Biochemist: The target is a cupin domain protein from Planctomycetia: MAINHAPPAEIIHLQPLGAQIGSLKTHTLFKTDVMEAIRLVLPAGKQIAEHKAPGEITVQCLEGCVKFSVGETTHEMTAGDLLYLEAAQPHAVEALTDSSVLVTLILNKTH

The starting minibinder is: NDFNYSFSTEPAIEFYDVILEILESGKFSEKSLKRLDKAYDEFEERYMEDDNGDEEDFLKAPYAYWEARSIIKKKMKEQ

In silico complex, binder last:
Amino acid sequence: MAINHAPPAEIIHLQPLGAQIGSLKTHTLFKTDVMEAIRLVLPAGKQIAEHKAPGEITVQCLEGCVKFSVGETTHEMTAGDLLYLEAAQPHAVEALTDSSVLVTLILNKTH
Amino acid sequence: NDFNYSFSTEPAIEFYDVILEILESGKFSEKSLKRLDKAYDEFEERYMEDDNGDEEDFLKAPYAYWEARSIIKKKMKEQ
Repeated sequence: MAINHAPPAEIIHLQPLGAQIGSLKTHTLFKTDVMEAIRLVLPAGKQIAEHKAPGEITVQCLEGCVKFSVGETTHEMTAGDLLYLEAAQPHAVEALTDSSVLVTLILNKTH
Repeated sequence: NDFNYSFSTEPAIEFYDVILEILESGKFSEKSLKRLDKAYDEFEERYMEDDNGDEEDFLKAPYAYWEARSIIKKKMKEQ
């Protein structure tokens, strides 16, 4: 199966995956020298253990409901909710229902 | 600060081995960056082709990739 990253200036359709959450995998939407966009595909109950990103990230819930933990704070995110994190802030994710989440990683670059 | 990652699947371990080979070589160039970029793309392809691909390895790979790439670029400027 060929990897199909989105080319620049073309629309990425991020409508809910719905039932496809059970059959699709977390995957990269595109990557460049300075950023990477990933769609997390999280069946209900799926957990991503606490980790740190190498750069600043945005996290946007596209469908479903996830618990997003930063330190001792836990947020419940539903469709349309967005937050961002500074580089190296520990965070964890748990899908409470079938969910997908857009993560955009900004690689730490000096300008 | 220490470059140290743990991967569990063969595609991820092979990708990480390429990183280590480049970093241990002490030779940092555009060729090194292209080799790293190719290894990262091949890892992603193998992950997507594997029905049993490890999502944790997939999510860790950008960390290793980005950090390695930053080190190589910094070393190229110092040469």

Structural biologist: All structures and binding effects here are computed predictions, not measurements.

Biochemist: Do the binder edits Y40R and L59F together favour or disfavour binding?

Structural biologist: They are predicted to disfavour it, so the parent sequence stays. In helix 2, R40 replaces tyrosine's hydrogen bond to target E36 with a salt bridge. In helix 3, F59 keeps leucine's contacts with target L40 and I48 and adds I38, H51 and V103. However, binder D41 loses its salt bridge to target K31, and binder E44 its packing against target I3 and H5. This pairing cannot tell us which edit is responsible.

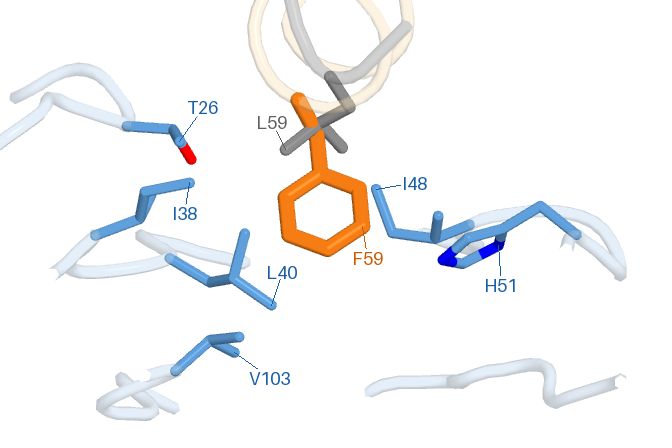
L59F is shown near target I38, L40, I48, H51 and V103, with the old side chain gray, the new one orange and target residues blue. Dashes in these pictures mark polar contacts in a single prediction; the description keeps to bonds found in a majority of the models.

Biochemist: Is binding up, down or flat after Y40R alone?

Structural biologist: Flat, in the prediction, so the edit is not kept. Arginine lies against target K31 as tyrosine does, and its salt bridge to target E36 brings no clear gain. That suggests L59F causes the previous setback, perhaps because its bulk shifts the neighbouring helix.

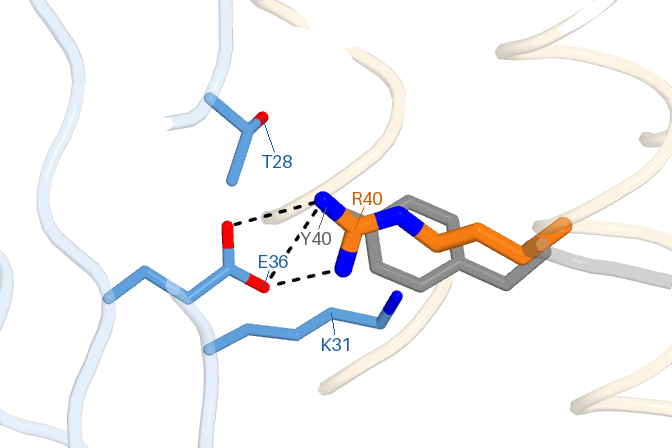
Y40R is shown with target T28, K31 and E36.

Biochemist: Could W66H boost affinity?

Structural biologist: Yes, it is predicted to, and this candidate becomes the parent sequence. Both rings touch target L107 from helix 3, but histidine also hydrogen-bonds to the backbone of target D33. The smaller ring may let the helix settle better, since binder F58 and L59 now reach target I38, and binder P62 meets target L105.

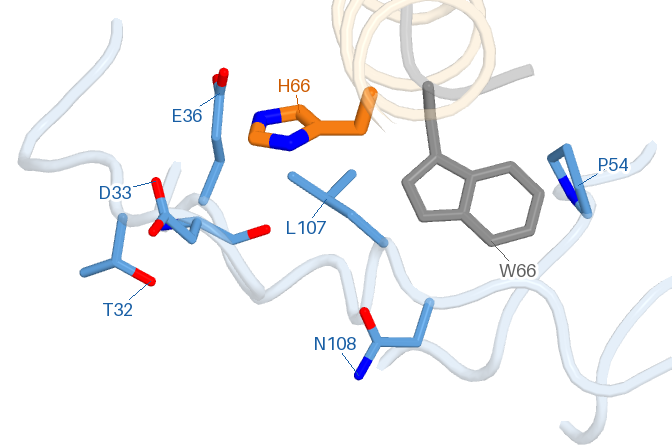
W66H is shown with target D33, E36 and L107.

Biochemist: Would the M48S candidate outcompete the parent sequence?

Structural biologist: No, it is expected to lose, so methionine stays. From helix 2, its long, flexible side chain rests against target I3, K25 and H27. Serine only grazes K25 and is probably too short to cover that surface.

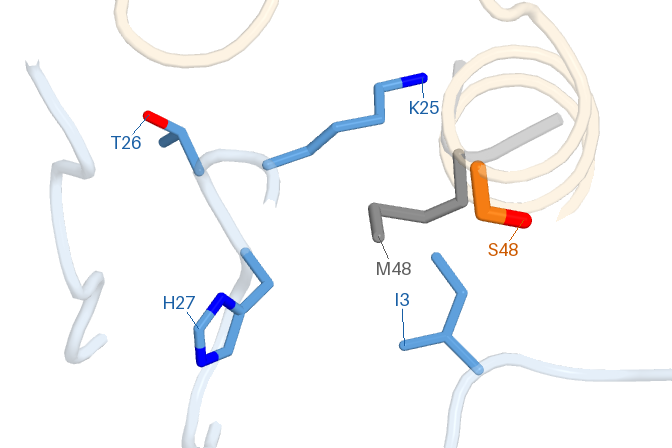
M48S is shown with target I3, K25 and H27.

Biochemist: Is E44M neutral for binding?

Structural biologist: No, it is predicted to be strongly detrimental and is dropped. This helix 2 glutamate touches target I3, hydrogen-bonds to H5 and pairs with the charge of K31. Methionine loses all of that and merely brushes target T28 and E36. The site appears to need a polar partner.

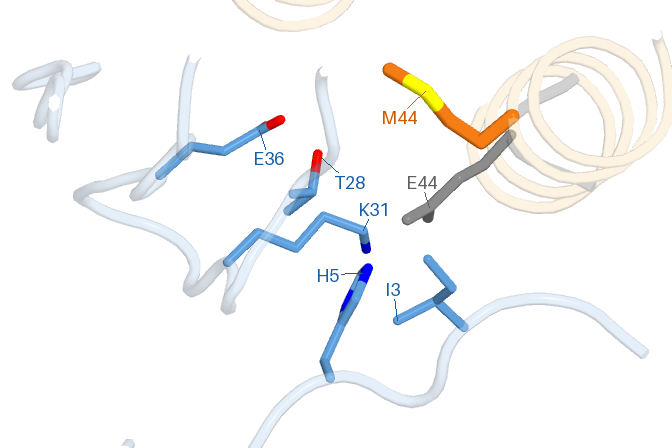
E44M is shown with target I3, H5, T28, K31 and E36.

Biochemist: Does Y40N favour or disfavour binding?

Structural biologist: Neither, as modelled, so tyrosine remains. Asparagine trades the ring's packing against target K31 and the hydrogen bond to target E36 for a hydrogen bond to K31. An aromatic ring seems dispensable here.

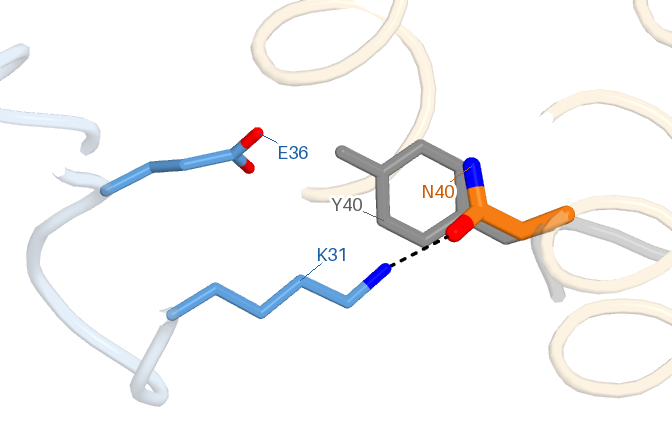
Y40N is shown with target K31 and E36.

Biochemist: Up, down or flat after Y40Q with M48H?

Structural biologist: Predicted binding is down, and neither edit is kept. Glutamine loses the bond to target E36 and scarcely reaches K31. Histidine retains target I3 and H27 but not K25, while binder E44 and E45 lose touch with target I3. Either edit, or both, could account for the decline.

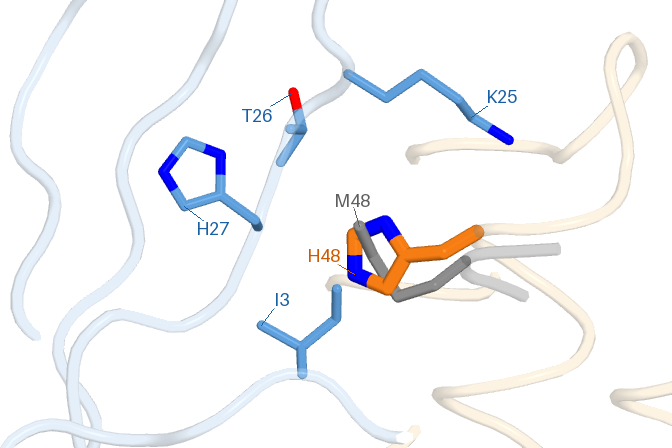
M48H is shown with target I3, K25 and H27.

Biochemist: Could P62V strengthen binding?

Structural biologist: Yes, modelled binding improves, and the edit joins the parent sequence. In helix 3, proline touches target E36 and L105, whereas valine touches E36 and I38. Valine's branched, nonpolar side chain suits isoleucine, and restoring a backbone NH may steady the helix. The gain comes even though binder E44 loses its salt bridge to target K31.

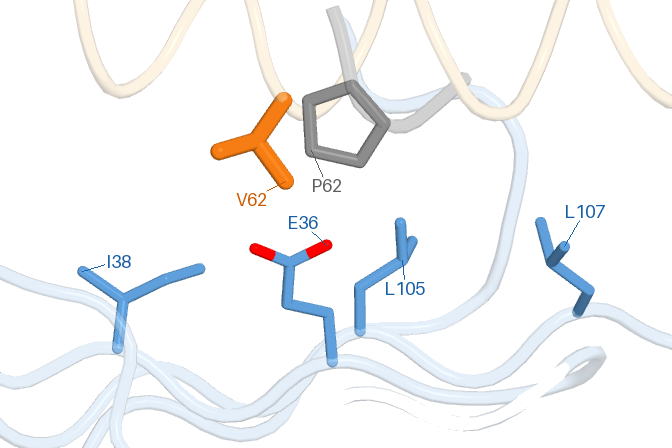
P62V is shown with target E36, I38 and L105.

Biochemist: Would Y40R on this background outcompete the parent sequence?

Structural biologist: Yes, it is expected to, and it is carried forward. Arginine again lies against target K31 and turns tyrosine's hydrogen bond with E36 into a salt bridge, but now it also hydrogen-bonds to target T28. The edits at binder positions 62 and 66 may have positioned it better, so an edit that once made no difference can be worth revisiting.

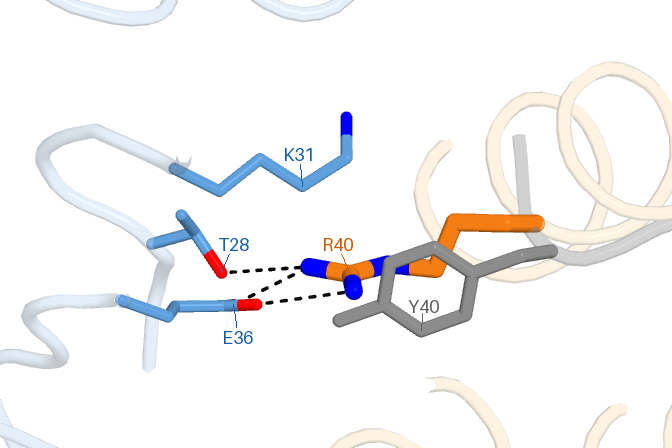
Y40R is shown with target T28, K31 and E36.

Biochemist: Are G53A and E55P together neutral?

Structural biologist: No, they are predicted to be beneficial, and both are kept. In the binder's loop, alanine rests against target K25, which glycine hardly reaches. At the start of helix 3, proline keeps glutamate's packing against target L42 and K46 but gives up the K46 salt bridge. Both edits restrict backbone motion and might hold this turn in shape, though their effects cannot be separated.

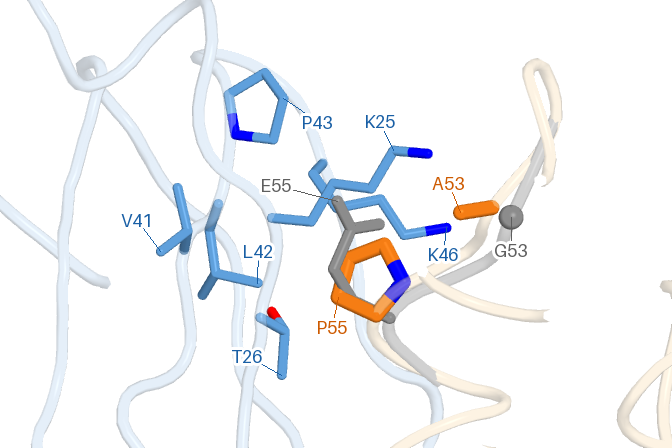
G53A and E55P are shown with target K25, L42 and K46.

Biochemist: Do V62P and H66W together favour or disfavour binding?

Structural biologist: They strongly disfavour it in the prediction, so both reversions are discarded. Proline touches target E36 and I38 just as valine does. Tryptophan keeps histidine's current hydrogen bond to target E36 and contacts with L105 and L107, but leans on D33 instead of K31 and E36. Those local changes hardly explain so large a drop. The interface may shift more widely: binder R40 loses target T28, binder F58 loses target I38, and binder E44 approaches the like charge of target E36.

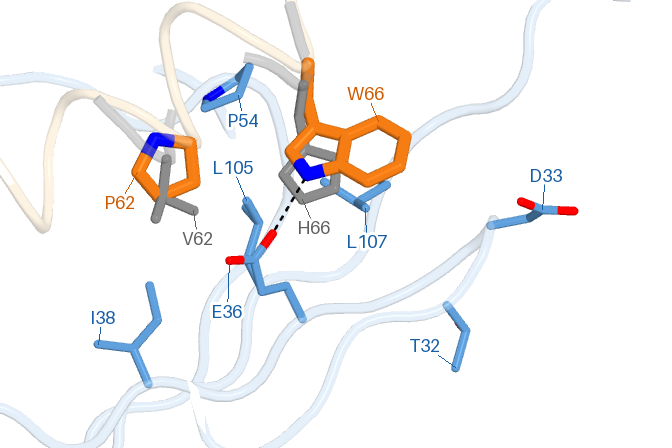
V62P and H66W are shown with target D33, E36, I38, L105 and L107.

Biochemist: Is binding up, down or flat with H66Y?

Structural biologist: Computed binding is flat, so histidine stays. Tyrosine preserves the hydrogen bond to target E36 and the packing against E36, L105 and L107, while exchanging contact with target K31 for a hydrogen bond to the T32 backbone. Either polar ring seems to suit this mixed surface.

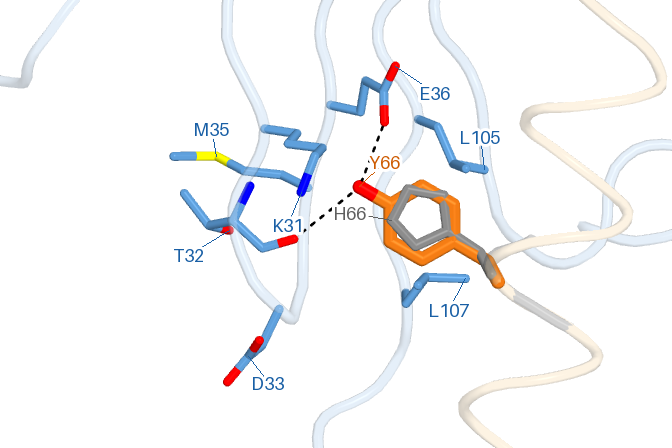
H66Y is shown with target K31, T32, E36, L105 and L107.

Biochemist: Could F58Q with K73S boost affinity?

Structural biologist: No, the pair is predicted to reduce it and is not kept. Both sit in helix 3. Phenylalanine spans target T26, H27 and I38, while glutamine retains only T26. Serine removes lysine's marginal contact with target D33. Losing the ring looks the likelier cause, but this candidate does not isolate it.

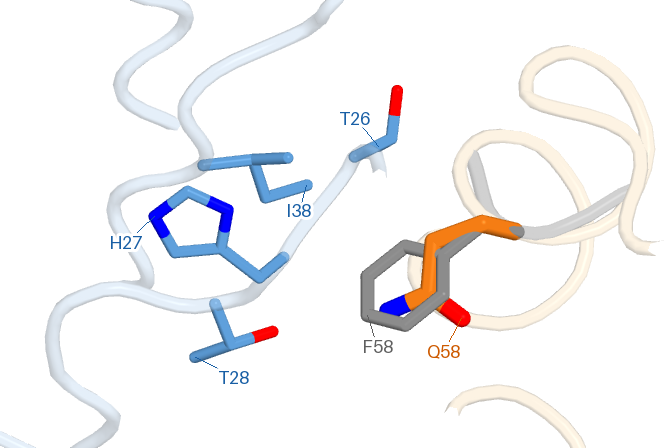
F58Q is shown with target T26, H27 and I38.

Biochemist: Would a candidate with E49I and A53T outcompete the parent sequence?

Structural biologist: Plausibly not; they are modelled as evenly matched, and the parent sequence stands. At the end of helix 2, isoleucine meets target M1, whereas glutamate only skims K25. Threonine replaces alanine's packing against target K25 with a hydrogen bond. Meanwhile, binder M48 loses its backbone hydrogen bond to that lysine and binder Y47 leaves target T26, so gains and losses may cancel.

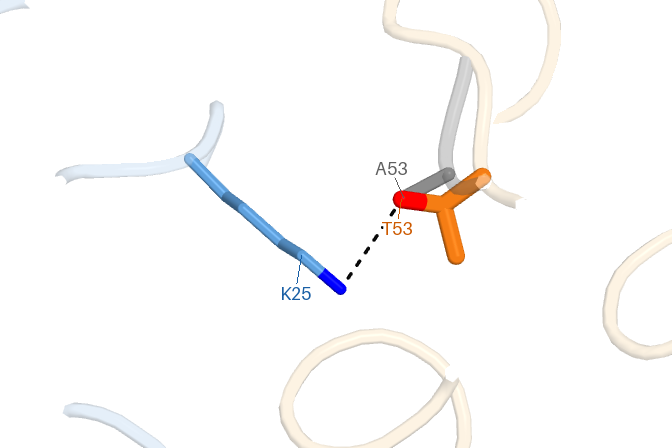
A53T is shown with target K25.

Biochemist: Is M48W a neutral edit?

Structural biologist: Yes, it is predicted to be neutral, so methionine is retained. Both side chains cover target M1, A2, I3 and K25. Tryptophan swaps target H27 for L24 and adds a hydrogen bond to the M1 backbone. There appears to be room for more bulk, but no clear reward.

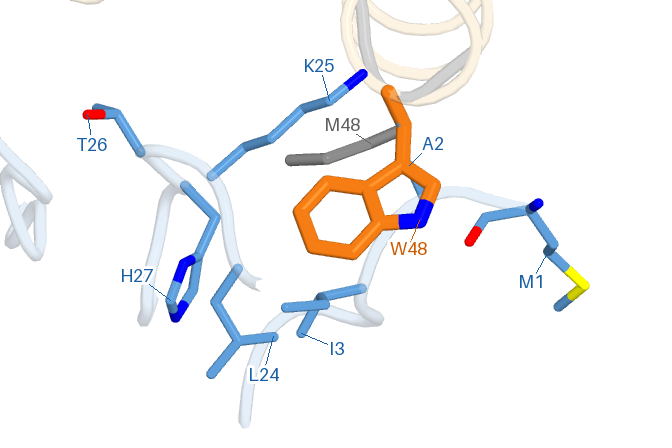
M48W is shown with target M1, A2, I3, L24, K25 and H27.

Biochemist: Does F58H favour or disfavour binding?

Structural biologist: It is predicted to disfavour binding, so phenylalanine stays. Histidine still touches target T26 and H27, but meets T28 in place of I38, and binder E44 moves near the negatively charged target E36. Like glutamine, this polar replacement loses target I38, suggesting that nonpolar contact matters here.

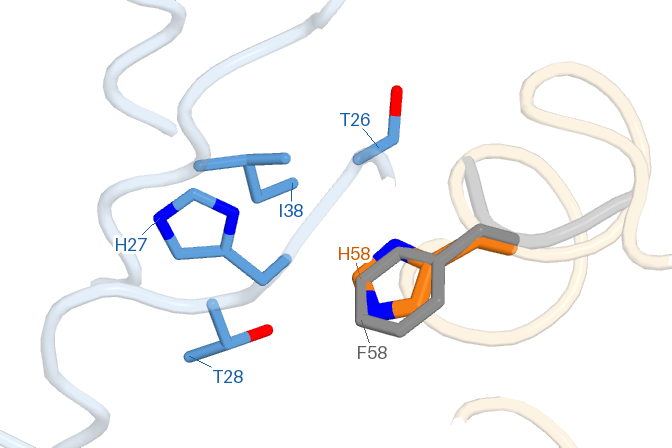
F58H is shown with target T26, H27, T28 and I38.

Biochemist: Which candidate is best overall?

Structural biologist: The one carrying Y40R, G53A, E55P, P62V and W66H. It is predicted to bind far better than the start, with a confidently modelled interface. Its sequence is: NDFNYSFSTEPAIEFYDVILEILESGKFSEKSLKRLDKARDEFEERYMEDDNADPEDFLKAVYAYHEARSIIKKKMKEQ

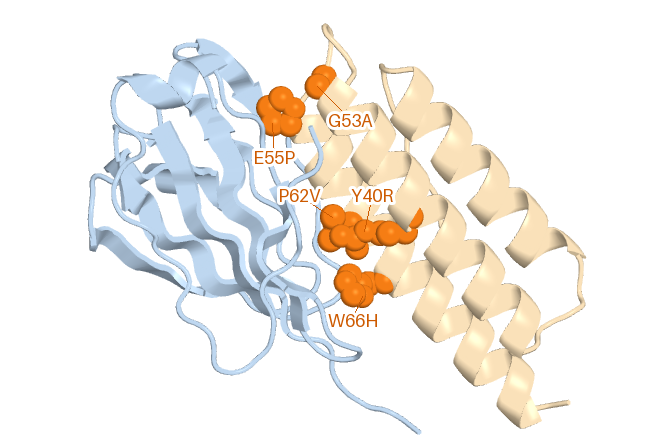
The final complex is shown with the target pale blue, the binder pale orange and side chains that differ from the start as orange spheres.

Biochemist: What does this target want from a binder?

Structural biologist: Along helix 2, the predictions favour polar partners beside a large nonpolar side chain. Binder E44 hydrogen-bonds to target H5, and binder R40 engages target T28 and E36, though its advantage appears only with V62 and H66 present. Methionine or tryptophan at binder position 48 covers the target's N-terminus and K25. Around the following turn, binder A53 and P55 are favoured as a pair, facing target K25, L42 and K46.

Along helix 3, they favour nonpolar F58 and V62 against target I38, and histidine or tyrosine at position 66 against target E36, L105 and L107. Binder Y63 also lies along target H51 to P54, and binder R69 pairs with target D33, but no edit tests either.

In the binder, the predictions argue against methionine at 44, serine at 48, polar replacements at 58, probably phenylalanine at 59, and especially proline at 62 combined with tryptophan at 66.